Q: An aspartate on a helix of the target, 50S ribosomal protein L38e from the Asgard group, lies right against the CDR-H3 loop of this antibody Fv.

Target: MPSEITKDRLEEIIQLTIDQNGELRTKRHKGDIKLKFRTKKKLYTIKLPLKEAEAIINDLSSKIDVVGFS

Starting design: VH: QVQLVQSGAEVKKPGASVKVSCKASGYTSTLEFINWVRQAPGQGLEWMGWILARPGVTNYAQKVQGRVTMTADTSTSTAYMDLRSLRSDDTAVYYCAREKLFTSSGTPSAFDVWGQGTTVTVSS VL: DIVMTQTPLSLSVTPGQPASISCKSSQSLLFIFGNHPLYWYLQKPGQPPQLLIYEASNRFSGVPDRFSGSGSGTDFTLKISRVEAEDVGIYYCMQDFRRPPTFGQGTKVEIK

In silico complex, binder last:
């Protein structure tokens, strides 16, 4: 069951995804980007403006698998 | 100003191990990686792996997988690279390099601070 | 692994003249938003590498404006508009797009 998170948990979920060698999926959502953090037990989601999503994707591109662009 | 200071040069025989230290002044960020990069004499740069100091998660280059252990002691702001079963082709200068994530620091994600290098010579 | 190929491998430049270094990747480094995780480093004699350019075209803090990076996709260029004696060393490109990070072979720049 997906868990939608707020920005205050974003650093926690990034660290968890790196720790578990998880996956980041991305999808365009009309003016925003939806980020999906796949961990061992849960899928965490957050919708962010383009610029913020870009920064996170760029930070993580060589740390975990990043997939699913449109 | 962040500085990385590495341990001194090492001379080792094949089959031995070496542990290189990398001490950071001002080691403070939550999402901060220490990358290890080596350079054989007259050769280019070769990435060996990184450690995310807290909680100590690592990722190793396949060429050294199984022979390397990277650790960090956050209480002393020191990262370590332990390379085992040394071979003559492990002779190199070993660098540590810091990488902060843009999202955690507001600073561009890059290998922005490098240690001075540690020469490891493996000879019979 | 993504292979990074630099040309030339050696470059001899008259002081005050421009220099240009090419870096080609075996795969496109183009990311979702048009940025490229492509970096340039200078290793001066006897020193560790130092960061010059990040994300293909952005100068790192304290880097003189005679250094510029450009390119997209698989083709990237570092330019030095006027080479000075302090610019001598080996220049490396690096990709941080996919694991593992990989470097080009290096380009030695020297003054003639």
């Amino acid at each position: 069951m997906p868990s939608e998170i707020t920005k205050d948990r974003l650093e926690e979920i990034i660290q968890l995804t790196i720790d578990q060698n998880g996956e980041l999926r991305t999808k365009r959502h009309k003016g925003d980007i939806k980020l999906k953090f796949r961990t061992k037990k849960k899928l965490y989601t957050i919708k962010l403006p383009l610029k913020e999503a870009e920064a996170i994707i760029n930070d993580l591109s060589s740390k975990i698998d990043v997939v699913g662009f449109s | 100003q962040v500085q990385l200071v590495q341990s001194g040069a090492e001379v080792k025989k094949p089959g031995a191990s070496v542990k290189v230290s990398c001490k950071a002044s001002g080691y403070t960020s939550t999402l901060e990686f220490i990358n290890w990069v080596r350079q054989a004499p007259g050769q280019g740069l070769e990435w060996m792996g990184w450690i995310l100091a807290r909680p100590g998660v690592t990722n190793y280059a396949q060429k050294v997988q199984g022979r390397v252990t990277m650790t960090a002691d956050t209480s002393t702001s020191t990262a370590y690279m332990d390379l085992r079963s040394l071979r003559s082709d492990d002779t190199a200068v070993y660098y540590c390099a810091r990488e902060k994530l843009f999202t955690s620091s507001g600073t561009p994600s890059a290998f922005d601070v490098w240690g001075q290098g540690t020469t490891v010579t493996v000879s019979s | 692994d993504i292979v990074m190929t630099q040309t030339p491998l050696s470059l001899s430049v008259t002081p005050g003249q421009p220099a240009s270094i090419s870096c080609k990747s075996s795969q496109s480094l183009l990311f979702i938003f048009g940025n490229h995780p492509l970096y340039w480093y200078l290793q001066k004699p006897g020193q560790p590498p130092q960061l010059l350019i990040y994300e293909a075209s952005n100068r790192f803090s304290g880097v003189p404006d005679r250094f510029s990076g450009s390119g997209s996709g698989t083709d990237f260029t570092l330019k030095i508009s006027r080479v000075e004696a302090e610019d001598v060393g080996i220049y490396y490109c690096m990709q941080d797009f996919r694991r593992p990070p990989t470097f080009g072979q290096g380009t030695k720049v020297e003054i003639k």

How should I read what follows?

A: Every structure and every change in binding here is computed, with nothing measured. Numbering runs sequentially along each chain. Binder residues carry VH or VL, and unprefixed residues are the target's. Each variant is compared with the baseline, the best design so far.

Q: VH Pro55 rests on Asp19, and VL Phe31 on Ile57, Asn58, Ser61 and Phe69. Does VH Pro55→Val/VL Phe31→Val push affinity up or down?

A: Down, by prediction. No reliable pose emerges, though valine may be too small to cover the ring's patch.

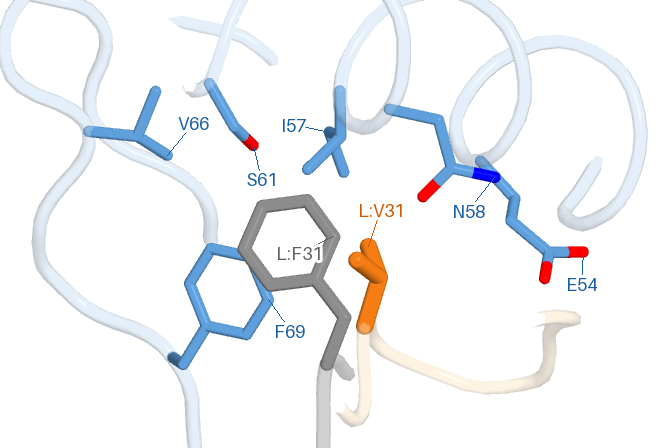
VL Phe31→Val near Ile57, Asn58, Ser61 and Phe69, with the old side chain gray, the new one orange and target residues blue. These views use one predicted model apiece and draw its polar contacts as dashes; some don't hold up in repeat predictions, and the text doesn't count them.

Q: VH Arg54 makes a backbone hydrogen bond to Gln15, while VH Phe102 makes one to Asp59 and touches Ala55. Is VH Arg54→Ser/VH Phe102→Ser bad news for binding?

A: No, it's predicted good news, and this becomes the baseline. Both backbone bonds survive, and VH Ser102 adds a hydrogen bond to Asp59. A small hydroxyl plausibly suits that carboxylate, although either mutation could be responsible.

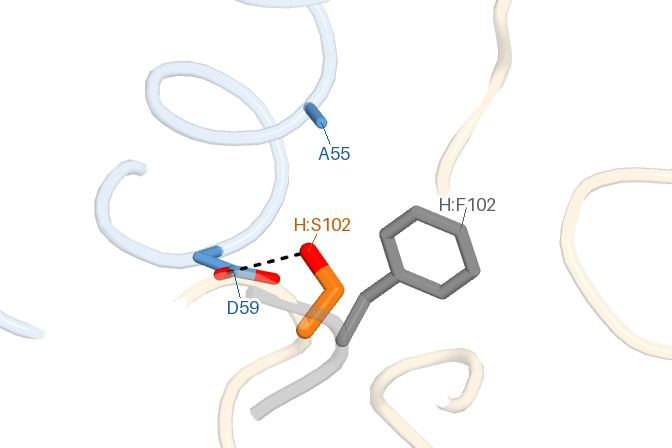
VH Phe102→Ser beside Ala55 and Asp59.

Q: VL Phe31 touches Ile57, Asn58 and Ser61, and the VL Phe97 backbone bonds to Ser61. Is VL Phe31→Tyr/VL Phe97→Tyr likely to make the binder stickier?

A: No, it is predicted to be less sticky. The added hydroxyls may fit poorly, but the pose is too uncertain to tell.

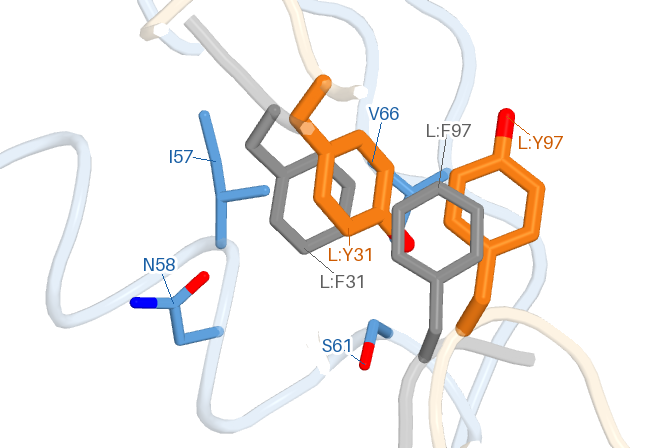
VL Phe31→Tyr/VL Phe97→Tyr near Ile57, Asn58 and Ser61.

Q: VL Asp96 bonds to Ser61 and Ser62. VL Arg99 bonds to Asn21 and the Lys63 backbone, and forms a salt bridge with Asp65. Does VL Asp96→Asn/VL Arg99→Leu retain, exceed or fall short of baseline binding?

A: It falls far short in the prediction, with no dependable pose. Leucine cannot supply arginine's charge or hydrogen bonds, which probably contributes.

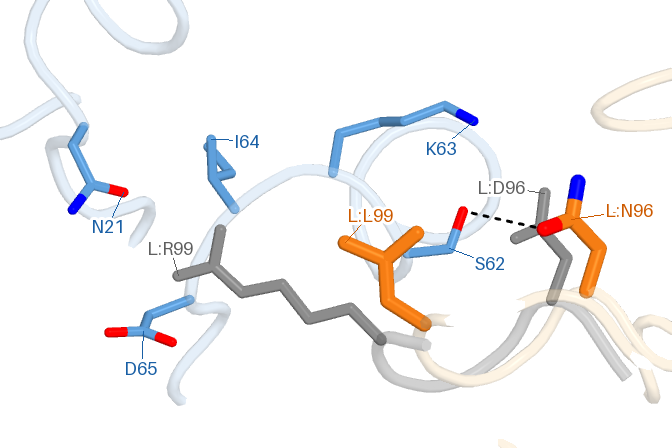
VL Asp96→Asn/VL Arg99→Leu near Asn21, Ser62, Lys63 and Asp65.

Q: VH Leu52 grazes Gln15, Ile18 and Asp19, and the VH Ser54 backbone bonds to Gln15. What does VH Leu52→Val/VH Ser54→Ile do to binding strength?

A: Predicted strength drops sharply, and the binder's placement is unresolved. Side chains that branch close to the backbone might distort this loop.

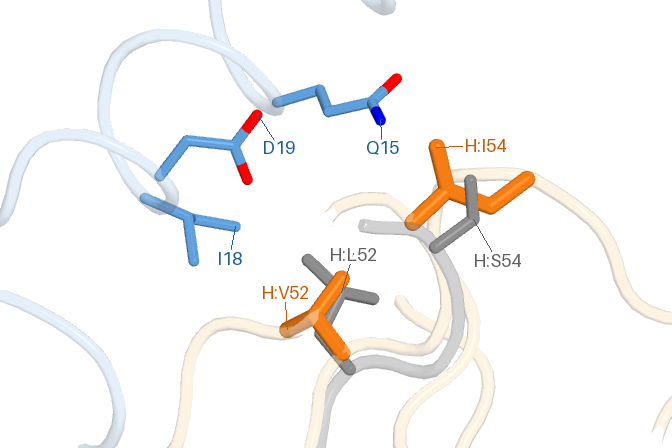
VH Leu52→Val/VH Ser54→Ile near Gln15, Ile18 and Asp19.

Q: VH Ser102 bonds to Asp59, and VL Phe31 lies against Ile57, Asn58 and Ser61. Which way does VH Ser102→Gly/VL Phe31→Trp move affinity?

A: Down, as modelled. The tryptophan reaches Val66 and bonds to Asn58, but glycine keeps only the backbone bond to Asp59. Packing lost elsewhere, including VH Phe33 against Ile18, may outweigh the gains.

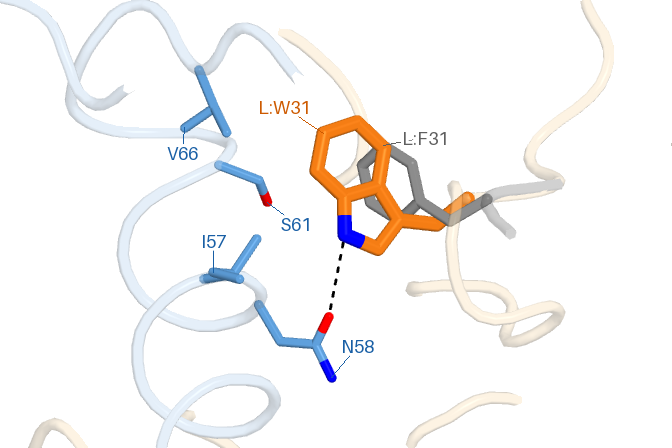
VL Phe31→Trp near Ile57, Asn58, Ser61 and Val66, with the old binder laid onto the new pose.

Q: VL Ile32 only brushes Arg28, Ile33, Glu54 and Ile57, and VL Pro37 hardly reaches Ser61. Is VL Ile32→Pro/VL Pro37→Arg bad news?

A: No, it's good news for computed binding, and both carry forward. The proline has no stable contact, while the arginine lies against Asn58 and bonds to its backbone. A long, positive side chain plausibly suits this acidic helix.

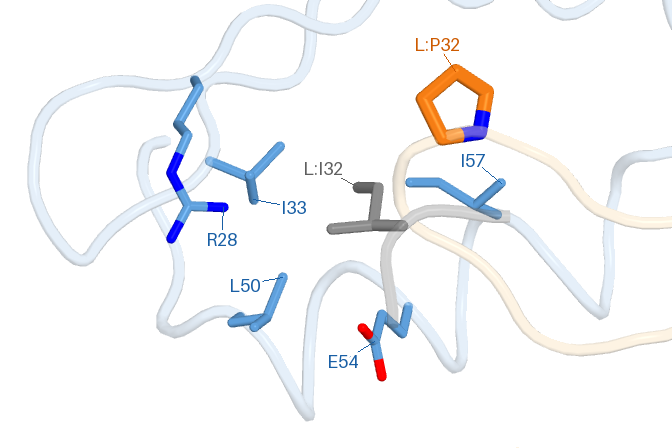
VL Ile32→Pro near Arg28, Ile33, Glu54 and Ile57.

Q: VL Phe31 now covers Ile57, Ser61 and Val66, and VL Phe97 still bonds to Ser61. Would VL Phe31→Val/VL Phe97→Lys be stickier?

A: No, less sticky is the expectation. Both new residues merely skim the target, and VH Thr103 loses its bonds to Asp59, suggesting that one or both rings help seat the binder.

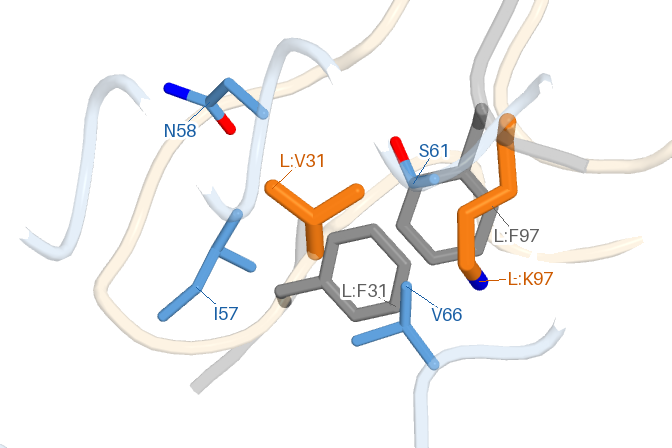
VL Phe31→Val/VL Phe97→Lys near Ile57, Ser61 and Val66.

Q: VH Ser54 bonds to Gln15, and VL Phe33 contacts Thr26, Arg28, Ile33, Ile57 and Phe69. Does VH Ser54→Thr/VL Phe33→Trp match, exceed or trail the baseline?

A: It roughly matches its predicted binding, so the baseline stays. Threonine keeps the backbone bond, while tryptophan settles on Glu54, Ile57 and Asn58, bonding to the last in what looks like an even trade.

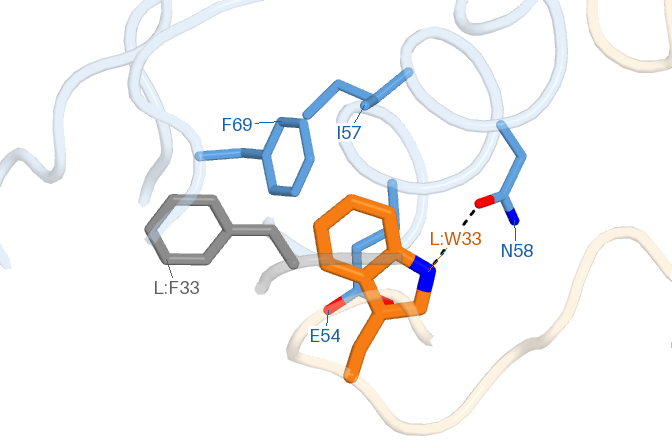
VL Phe33→Trp near Glu54, Ile57 and Asn58, with the old binder laid onto the new pose.

Q: VL Asn35 and VL Phe97 bond through their backbones to Asn58 and Ser61, respectively. What is the impact of VL Asn35→Lys/VL Phe97→Thr?

A: Computed strength is essentially unaffected, and neither is kept. Lysine adds contact with Glu54, and both backbone bonds persist, which may explain the tolerance.

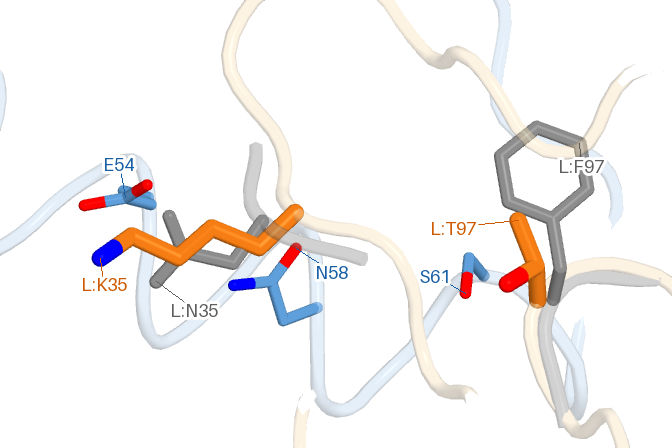
VL Asn35→Lys/VL Phe97→Thr near Glu54, Asn58 and Ser61.

Q: VH Ser54 has its bond to Gln15, and VL Glu55 grazes Asn58. Does VH Ser54→Arg/VL Glu55→Leu send affinity up or down?

A: Predicted affinity goes down. Arginine keeps the backbone bond, and leucine makes no lasting contact. VH Ser102 and VH Thr103 each lose a bond to Asp59, so the harm may be indirect.

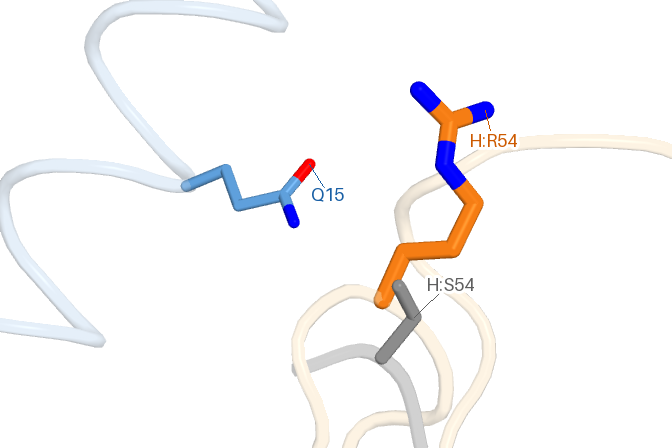
VH Ser54→Arg beside Gln15.

Q: VH Leu31 sits against Glu11, Ile14 and Gln15, and VL Phe31 against Ile57, Ser61 and Val66. Is VH Leu31→His/VL Phe31→Thr bad news?

A: Yes, very bad news for predicted binding, and no trustworthy pose remains. More polar residues probably weaken the hydrophobic packing at these patches.

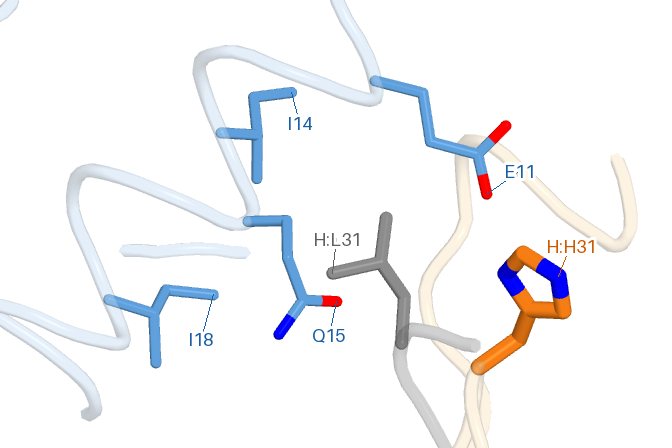
VH Leu31→His near Glu11, Ile14 and Gln15, with the variant laid onto the earlier pose.

Q: VH Ser102 bonds to Asp59, and VL Arg37 to the Asn58 backbone. Is VH Ser102→Glu/VL Arg37→His likely to be stickier?

A: No, it is modelled as far less sticky. The pose is uncertain, but glutamate could repel Asp59, and histidine lacks arginine's reach and dependable charge.

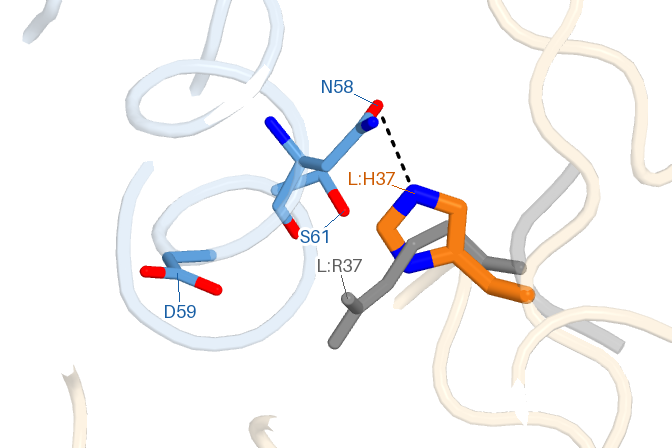
VL Arg37→His near Asn58, Asp59 and Ser61.

Q: VH Thr103 touches Ile56 and bonds to Asp59, while VH Ser105 has no regular partner. Does VH Thr103→Leu/VH Ser105→Pro retain, exceed or fall short of baseline binding?

A: It exceeds it in the prediction and becomes the baseline. Leucine nestles against Ile14 and Ile56, keeping the backbone bond to Asp59, and proline meets Lys51, Glu52 and Ala55. The added packing seems to outweigh the loss of side-chain bonds from VH 102 and VH 103 to Asp59.

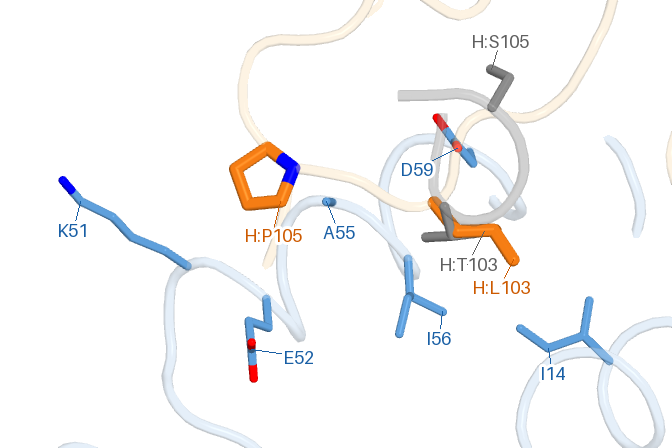
VH Thr103→Leu/VH Ser105→Pro near Ile14, Lys51, Glu52, Ala55 and Ile56.

Q: VH Phe33 contacts Ile18 and Lys63, and VH Leu101 contacts Asp59. How does VH Phe33→Tyr/VH Leu101→Tyr affect binding strength?

A: Computed strength decreases greatly. VH Tyr33 bonds to Asp59 and VH Tyr101 reaches Ile14, but the backbone bonds from VH Ser54 to Gln15 and VH Ser102 to Asp59 disappear. The extra bulk may displace neighbouring residues.

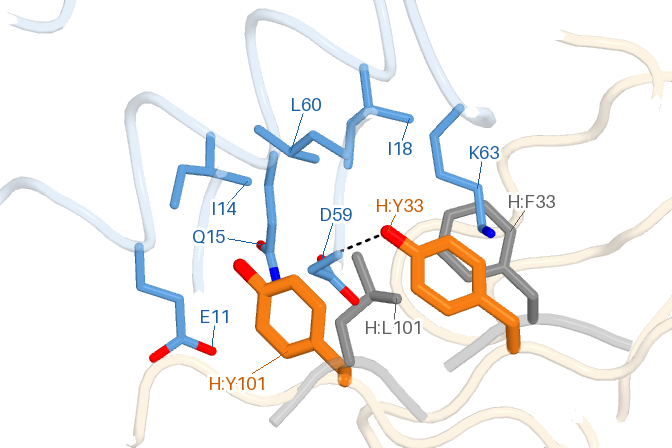
VH Phe33→Tyr/VH Leu101→Tyr near Ile14, Ile18, Asp59 and Lys63.

Q: VH Glu99 forms a salt bridge with Lys63, and VL Phe33 covers a patch including Ile33, Ile57 and Phe69. Does VH Glu99→Gln/VL Phe33→His raise or lower affinity?

A: Neither, it seems from the prediction, and the baseline stands. Glutamine hydrogen-bonds to Lys63, perhaps an adequate substitute, and histidine shifts to Leu50 and Glu54.

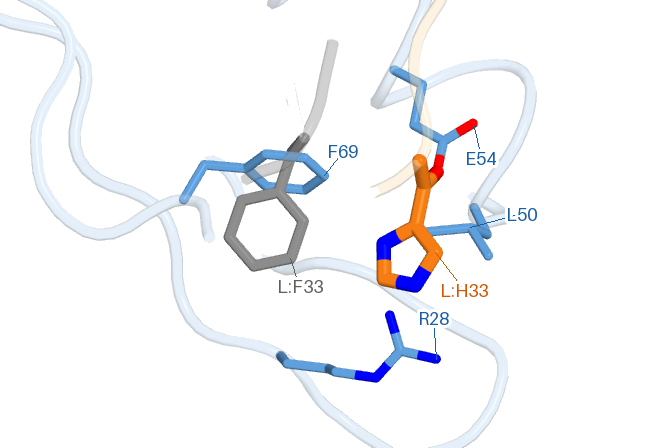
VL Phe33→His near Leu50 and Glu54, with the old binder laid onto the new pose.

Q: VH Pro55 and VH Val57 both lean on Asp19. Is VH Pro55→Gly/VH Val57→Ala bad news?

A: No, it's predicted good news, and both are kept. Glycine has no consistent contact, while the alanine and VH Trp50 meet Ile18, and VH Ser54 now bonds to Gln15 through its side chain. Smaller residues may let the loop exchange a charged neighbour for a hydrophobic one.

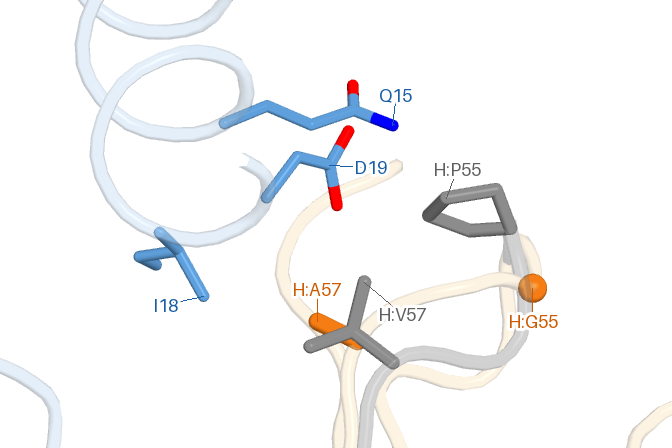
VH Pro55→Gly/VH Val57→Ala near Gln15, Ile18 and Asp19.

Q: VH Thr30 brushes Glu11 and Gln15, and VH Thr107 has no persistent target contact. Would VH Thr30→Pro/VH Thr107→Gly make the binder stickier?

A: Yes, it is expected to be stickier, and both carry forward. Proline rests on Glu11, while glycine stays out of contact. Elsewhere VH Leu52 meets Ile18 and VL Glu55 bonds to Asn58, though it also nears the like-charged Asp59. These mixed changes don't clearly explain the gain.

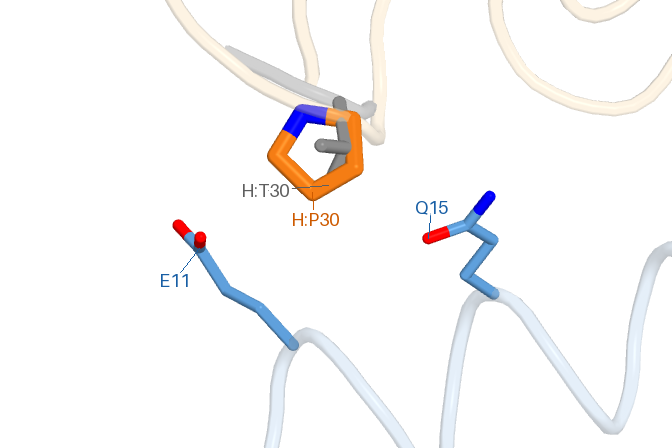
VH Thr30→Pro beside Glu11 and Gln15.

Q: Which design comes out best overall?

A: That last variant, which has a confidently modelled interface and is predicted to bind far better than the start. It carries Pro30, Ser54, Gly55, Ala57, Ser102, Leu103, Pro105 and Gly107 in VH, and Pro32 and Arg37 in VL.

Final design: VH: QVQLVQSGAEVKKPGASVKVSCKASGYTSPLEFINWVRQAPGQGLEWMGWILASGGATNYAQKVQGRVTMTADTSTSTAYMDLRSLRSDDTAVYYCAREKLSLSPGGPSAFDVWGQGTTVTVSS VL: DIVMTQTPLSLSVTPGQPASISCKSSQSLLFPFGNHRLYWYLQKPGQPPQLLIYEASNRFSGVPDRFSGSGSGTDFTLKISRVEAEDVGIYYCMQDFRRPPTFGQGTKVEIK

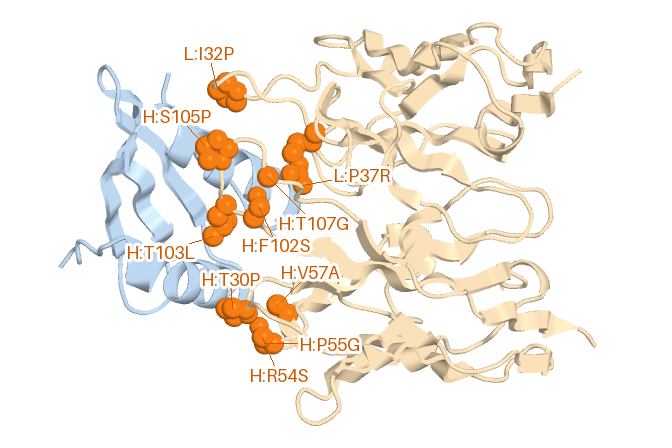
The whole final complex, with the target pale blue, the binder pale orange and side chains that differ from the start as orange spheres.

Q: What does this target want from a binder?

A: The mutations come in pairs, so individual roles are inferred. The predictions favor surrounding Asp59 with backbone bonds from VH 102 and VH 103, the hydroxyl of VH Ser109 and a salt bridge from VL Arg37. Nearby they favor nonpolar packing: VH Leu31 and VH Leu103 on Ile14, VH Pro105 on Ala55, and a trimmed CDR-H2 against Ile18.

They also favor keeping VL Phe31 on Ile57 and Ser61, since every variant replacing it fares worse, along with VL Asp96 at Ser62 and VL Arg99 at Asp65. VL 33 accepts other aromatic rings, and VH 99 can meet Lys63 with an acid or an amide. They argue against an acid at VH 102, tyrosines together at VH 33 and VH 101, and stripping the charges from CDR-L3.